Designing a minibinder against an archaeal radical SAM protein

Target, a radical SAM protein from Archaea: MFIDVCFPKNNEEEFLRTAERLSIGGLCFVYGGQAMGQIVHGKMPVWSASSGAAKIPGTLFGLVPLSRNISKAGKIVYYYIPAEEKPRFHYPLKEINQVVMKDLKMHGRILGFSFASVLHGSPKDIEKIRFVAGLAEKYKVKTFFASFAASPEELRSEKEMLGAARAMRMKCGIGVPEDFLSADNKNF

Starting binder: REREREREREKRRRLTKKFKENMKEFMEPMMGPGEGDPDHDDEDEAEDFREFLEEFEADSEEVER

The predicted pose of the binder on its target:
């Protein structure tokens, strides 16, 4: 079953309608500090996750960005390329290297890649995603590709995402593996 | 209702066009000499890539219908 990932902004129903038209099998809604919107059950299975270190009430697990705080993250970590901006308060990860990958592998974490970043990304951003995916493959880190959509128009079908992954020579599955969505992350 | 769907379809089309342009530019250096085996299938890769782009656009438009 293709389970996609998105970041709703009080538009969960709009995401569900678009996902239904695209034959997406389920949606994981990720919240970073905003209130959870109303979720209408019945169209497809849904999951709710927290994207931060702090637990958000009503979420079942953490789905956190790849950062230097990986040791505190849940089992699902994702790589997203935001617009290039100067970091202010923390020493950010300057490069993704073998140490990061070995840490992910040792802790049994899965690494997700953002198709929304591919949709918006420059060729350099796409190359960087492919490089990180190649590094994960080298160190046998489990990986997946999902939309990580900030808006419904960034959702794409499984077939479209599979074709893109092949064009980028990424050896990853499409969608979140279902075993990583279990309530085993109830510390969130 | 139909206006909102058309607006969403337009936004989706813009993103698809931008993605295709960026993917073409990303693939150009990979299709040059020195990428792995020099006798390797550079023309076959270019053909596969063109087929992918055609299918990507067609699927997006049909799904929105």
């Amino acid at each position: 079953m293709f389970i996609d990932v998105c970041f709703p902004k009080n538009n969960e129903e709009e995401f569900l309608r678009t996902a239904e038209r695209l034959s997406i099998g389920g949606l994981c809604f990720v919240y970073g500090g905003q209130a959870m919107g109303q979720i209408v059950h019945g169209k497809m299975p849904v999951w709710s996750a927290s994207s931060g270190a702090a637990k958000i009430p009503g979420t079942l697990f953490g789905l956190v960005p790849l950062s230097r705080n990986i040791s505190k993250a849940g089992k699902i970590v994702y790589y997203y390329i935001p617009a290039e901006e100067k970091p202010r308060f923390h020493y950010p990860l300057k490069e993704i290297n073998q140490v990061v990958m070995k840490d992910l592998k040792m802790h049994g974490r899965i690494l997700g890649f953002s198709f929304a970043s591919v949709l918006h990304g420059s060729p350099k951003d796409i190359e960087k995603i492919r490089f990180v995916a190649g590094l994960a493959e080298k160190y046998k880190v489990k990986t997946f590709f999902a939309s990580f959509a900030a808006s419904p128009e960034e959702l794409r079908s499984e077939k479209e995402m599979l074709g893109a992954a092949r064009a980028m020579r990424m050896k990853c599955g499409i969608g979140v593996p279902e075993d990583f969505l279990s309530a085993d992350n109830k510390n969130f | 209702r139909e206006r909102e769907r058309e607006r969403e379809r337009e936004k989706r089309r813009r993103l698809t066009k931008k993605f295709k342009e960026n993917m073409k530019e990303f693939m150009e250096p990979m299709m040059g000499p020195g990428e792995g085996d020099p006798d390797h299938d550079d023309e076959d890769e270019a053909e596969d890539f063109r087929e992918f782009l055609e299918e990507f656009e067609a699927d997006s438009e049909e799904v929105e219908r």

All structures and effects described here come from computational predictions of the binding interface, not from measurements.

Step 1. Problem: Is the T16Y variant of the binder predicted to bind more tightly than the starting design, the first baseline? Solution: No, predicted binding is weaker, and T16 stays. The substitution puts a large aromatic ring in place of a small polar side chain in helix 1. Neither design can be placed reliably on the target, so contacts cannot explain the loss.

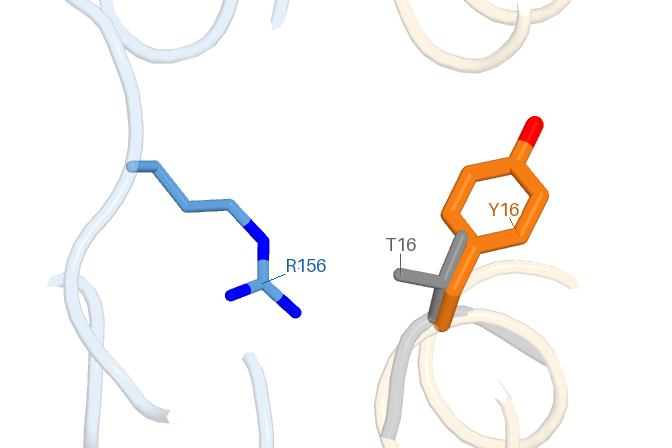
Binder substitution T16Y near target R156, with the old side chain in gray, the new one in orange and the target residue in blue. Dashes in these pictures mark polar contacts in a single prediction; the text counts only contacts that most of the models share.

Step 2. Problem: How does E55D change modelled binding? Solution: It leaves modelled binding about as it is, and the baseline stands. Aspartate keeps the negative charge at this helix 2 position on a side chain one carbon shorter. How the binder sits on the target is uncertain with either residue.

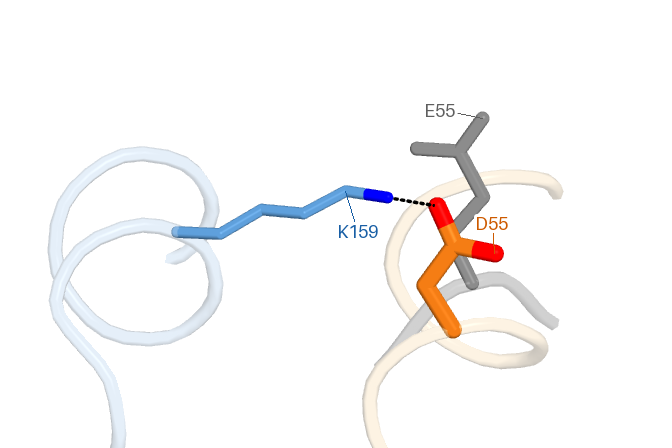
Binder substitution E55D beside target K159.

Step 3. Problem: Is R12Q expected to leave binding intact? Solution: No, it impairs predicted binding and is set aside. Glutamine remains polar but gives up arginine's positive charge and some of its reach from helix 1. With no dependable binding arrangement before or after, the cause is unclear.

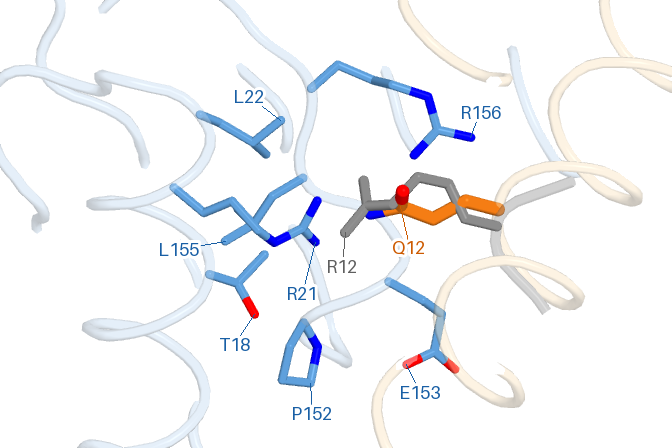
Binder substitution R12Q among target residues including P152, E153, L155 and R156.

Step 4. Problem: Does L15I make this a better binder in the predictions? Solution: Yes, it does, and I15 enters the baseline. The binder now takes up a well-defined position, with I15 of helix 1 resting against target L119, H120 and E153. Isoleucine is as large as leucine but branches nearer the backbone, so its shape may fit this partly hydrophobic patch better.

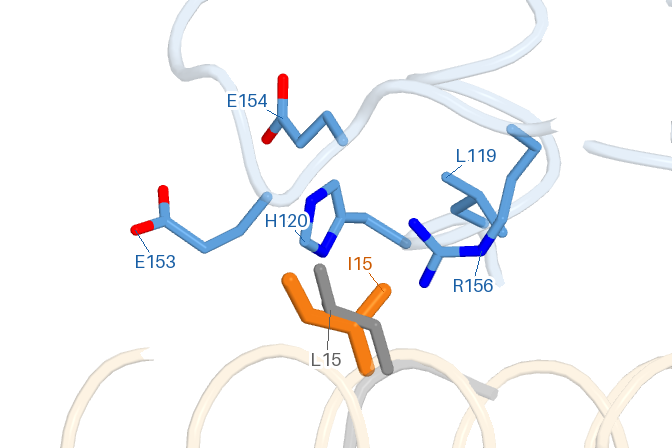
Binder substitution L15I with target L119, H120, E153, E154 and R156.

Step 5. Problem: Is the E55A variant computed to bind more tightly than the baseline? Solution: No, computed binding is essentially unchanged, so E55 stays. The glutamate only grazes target K159, whereas alanine packs against it. Elsewhere, binder M27 takes over from F49 in contacting target A167. Since neither shortening nor removing the acidic side chain matters much, its charge probably contributes little despite the nearby lysine.

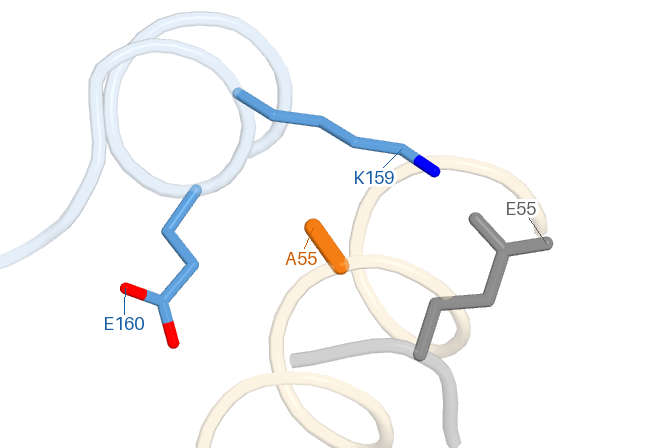
Binder substitution E55A next to target K159 and E160.

Step 6. Problem: What does R12E do to predicted binding? Solution: It erodes predicted binding severely and is dropped. In the baseline, binder R12 forms hydrogen bonds to the backbone of target P152 and L155 and lies against E153, although it is also near the like-charged target R156. With glutamate, the binder has no reliable placement. A likely reason is that glutamate cannot donate those hydrogen bonds and brings a negative charge close to E153.

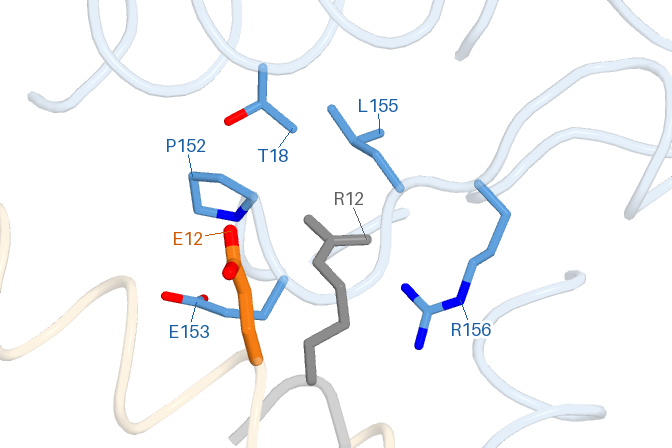
Binder substitution R12E, overlaid on the earlier design's pose, with target T18, P152, E153, L155 and R156.

Step 7. Problem: Do E4I, R12F and F56A together leave modelled binding intact? Solution: Yes, and they improve it greatly, so all three join the baseline. Binder position 4, in helix 1, makes no lasting contact before or after. F12 gives up arginine's backbone hydrogen bonds but packs against target E153 and R156, plausibly relieving repulsion between two arginines. In helix 2, F56 touches target F115, R156 and E160, while the smaller A56 reaches only E160. Salt bridges appear from binder E8 to target R17 and from binder D48 to target R169. Binder M27 replaces F49 against target A167, and binder M23 loses contact with target I126. The gain cannot be assigned to any one substitution.

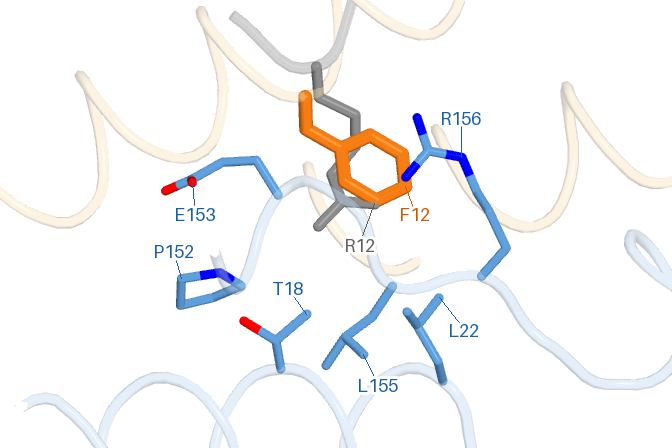
Binder substitution R12F among target residues including L22, E153 and R156.

Step 8. Problem: Are K11Y, M23Q and E51T together predicted to make a better binder? Solution: No, the prediction is for a far worse one, and none is kept. In the baseline, K11 of helix 1 lies against target E153, M23 of the same helix nestles against target A164 and M168, and E51 of helix 2 forms a salt bridge with target R166. The variant has no clear position on the target. Losing two complementary charges could be responsible, as could putting a polar amide on a hydrophobic patch, but this step does not separate them.

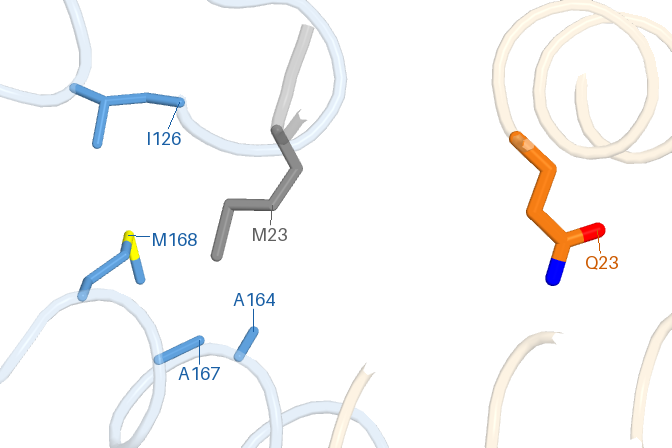
Binder substitution M23Q, overlaid on the earlier design's pose, with target I126, A164, A167 and M168.

Step 9. Problem: Is the variant with T16W, F19W and F26W expected to bind more tightly than the baseline? Solution: No, expected binding is much weaker, and the baseline stands. All three positions lie in helix 1. Binder T16 hydrogen-bonds to target R156, binder F19 sits on target F115, V118 and L119, and binder F26 fits among target P123, I126, E127, R130 and M168. With the tryptophans, the complex can no longer be modelled with confidence. Their bulk may overcrowd this face, though no single one can be blamed.

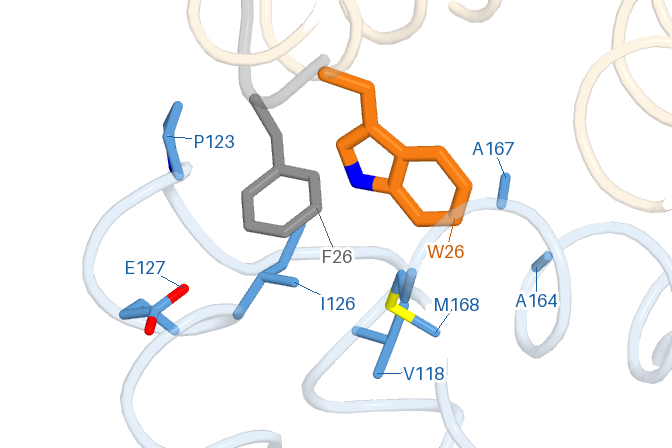
Binder substitution F26W, overlaid on the earlier design's pose, among target residues including P123, I126, E127 and M168.

Step 10. Problem: How does E25F change computed binding? Solution: It erodes computed binding sharply, so E25 stays. This helix 1 glutamate merely brushes target P123, yet with phenylalanine the binder's placement becomes uncertain. So light a contact does not explain so large a loss.

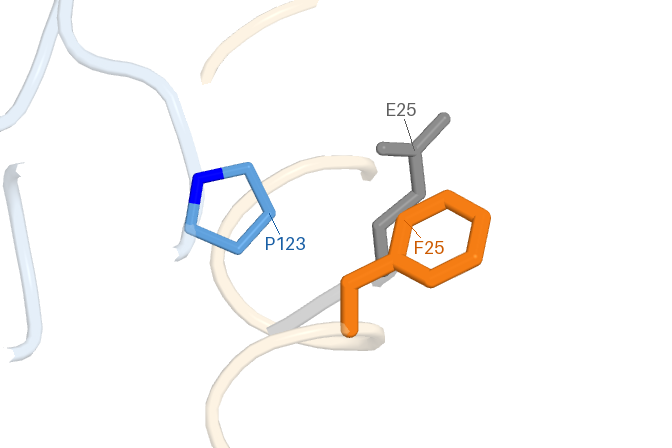
Binder substitution E25F beside target P123.

Step 11. Problem: Does F12L leave predicted binding intact? Solution: No, it badly impairs predicted binding, and F12 is retained. The ring packs against target E153 and R156, which leucine hardly reaches. Binder E8 also loses its salt bridge to target R17 and its packing on E153, while escaping the like charge of target E14. New contacts from binder F49, D59 and E62 to target A167, R156 and L22, respectively, do not compensate. Hydrophobicity alone seems insufficient here. Arginine outperforms glutamine and glutamate, and phenylalanine outperforms leucine, which suggests a preference for a large side chain with a flat end.

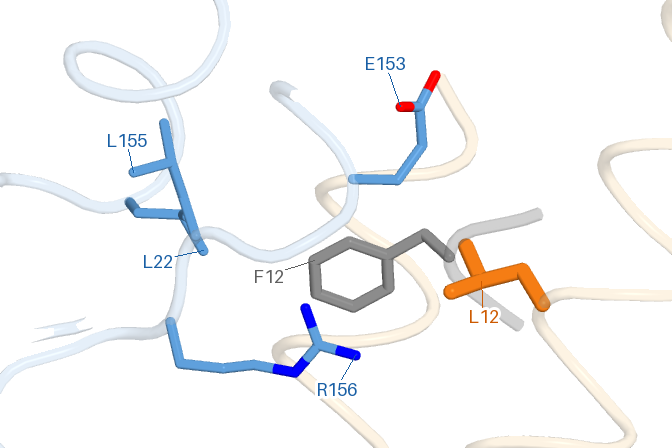
Binder substitution F12L with target L22, E153, L155 and R156.

Step 12. Problem: Does E8I make this a better binder, as modelled? Solution: Yes, it does, and I8 joins the baseline. In helix 1, E8 forms a salt bridge with target R17 and touches E153, but its charge sits close to the acidic target residues E14 and E153. Isoleucine gives up the bridge and packs against target E14, P152 and E153. Nearby, binder I4 now meets target E14, while binder R5 forms a salt bridge with E14 and lies against target R17. Removing the repulsion probably lets this end of the helix settle onto the target.

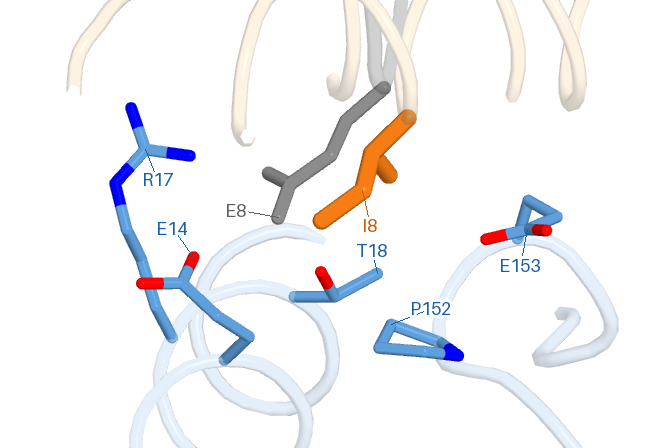
Binder substitution E8I with target E14, R17, T18, P152 and E153.

Step 13. Problem: Is the D44E variant predicted to bind more tightly than the baseline? Solution: No, predicted binding is essentially the same, and D44 stays. From this helix 2 position, both acids only skim target R169, so the extra carbon brings no firmer contact with the opposite charge.

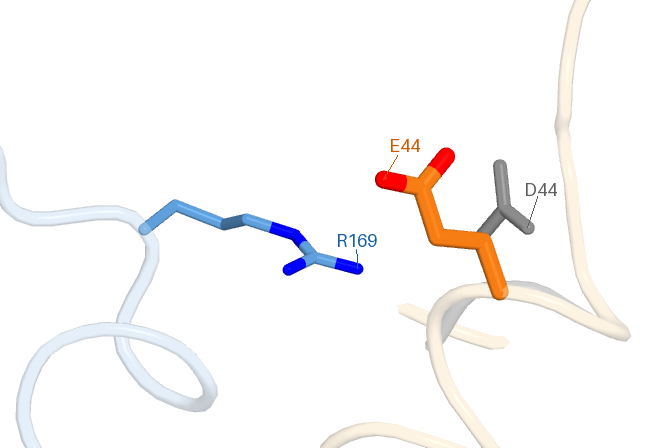
Binder substitution D44E near target R169.

Step 14. Problem: What does F19N do to modelled binding? Solution: It weakens modelled binding greatly and is discarded. Binder F19 covers the hydrophobic cluster of target F115, V118 and L119, while the asparagine variant finds no dependable position. A small polar amide presumably cannot replace the ring's nonpolar surface. Because this substitution comes alone, it points directly to the importance of F19.

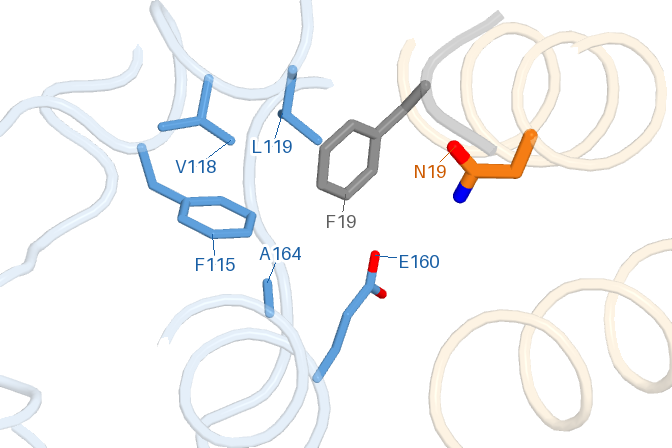
Binder substitution F19N, overlaid on the earlier design's pose, with target F115, V118, L119, E160 and A164.

Step 15. Problem: Is R65E expected to leave binding intact? Solution: No, it impairs predicted binding, so R65 stays. This residue, in the loop at the binder's C-terminus, makes a backbone hydrogen bond to target R21, whereas E65 has only a glancing contact. Glutamate might seem a natural partner for R21, but no salt bridge forms. The charge reversal may instead shift the tail and so cost the hydrogen bond.

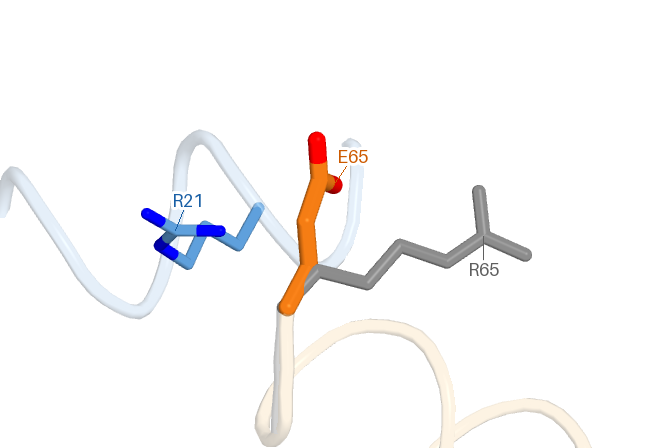
Binder substitution R65E beside target R21.

The best design overall is the baseline from step 12. It carries E4I, E8I, R12F, L15I and F56A, has a confidently modelled interface, and is predicted to bind far better than the starting design.

Final binder: RERIRERIREKFRRITKKFKENMKEFMEPMMGPGEGDPDHDDEDEAEDFREFLEEAEADSEEVER

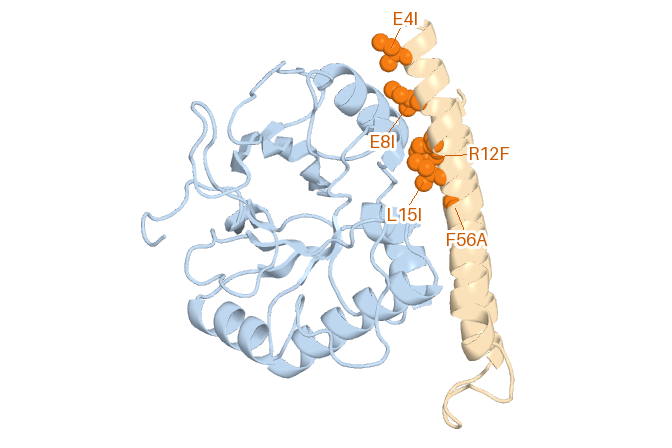
The whole final complex, with the target in pale blue, the binder in pale orange and the side chains that differ from the start as orange spheres.

What does this target want from a binder? The predictions favor a largely hydrophobic stripe along helix 1, with a particular shape at each position. Isoleucine suits binder position 8, between target E14 and E153, and position 15, against target L119 and H120. Phenylalanine suits position 12, against target L22, E153 and R156, and position 19, over target F115, V118 and L119. Single substitutions support each of these choices. Binder M23, F26 and M27 extend the stripe toward target P123, I126, A167 and M168, although their separate contributions are untested.

In helix 2 of the final model, binder F52 lies across target E160, G163 and A164, with the small A56 alongside it. Polar contacts surround the packing. Binder R1, R5 and K11 form salt bridges with target E13, E14 and E153, respectively, and binder E45 and D48 pair with target R169. Hydrogen bonds link binder T16, N22, D59 and R65 to target R156, G121, S157 and R21, in that order.

The predictions argue against glutamate at binder positions 8, 12 and 65, glutamine or leucine at 12, tyrosine at 16, asparagine at 19 and phenylalanine at 25. They also disfavor tryptophans placed together at 16, 19 and 26, and the combination of K11Y, M23Q and E51T. The substitutions tried at 44 and 55 make little difference.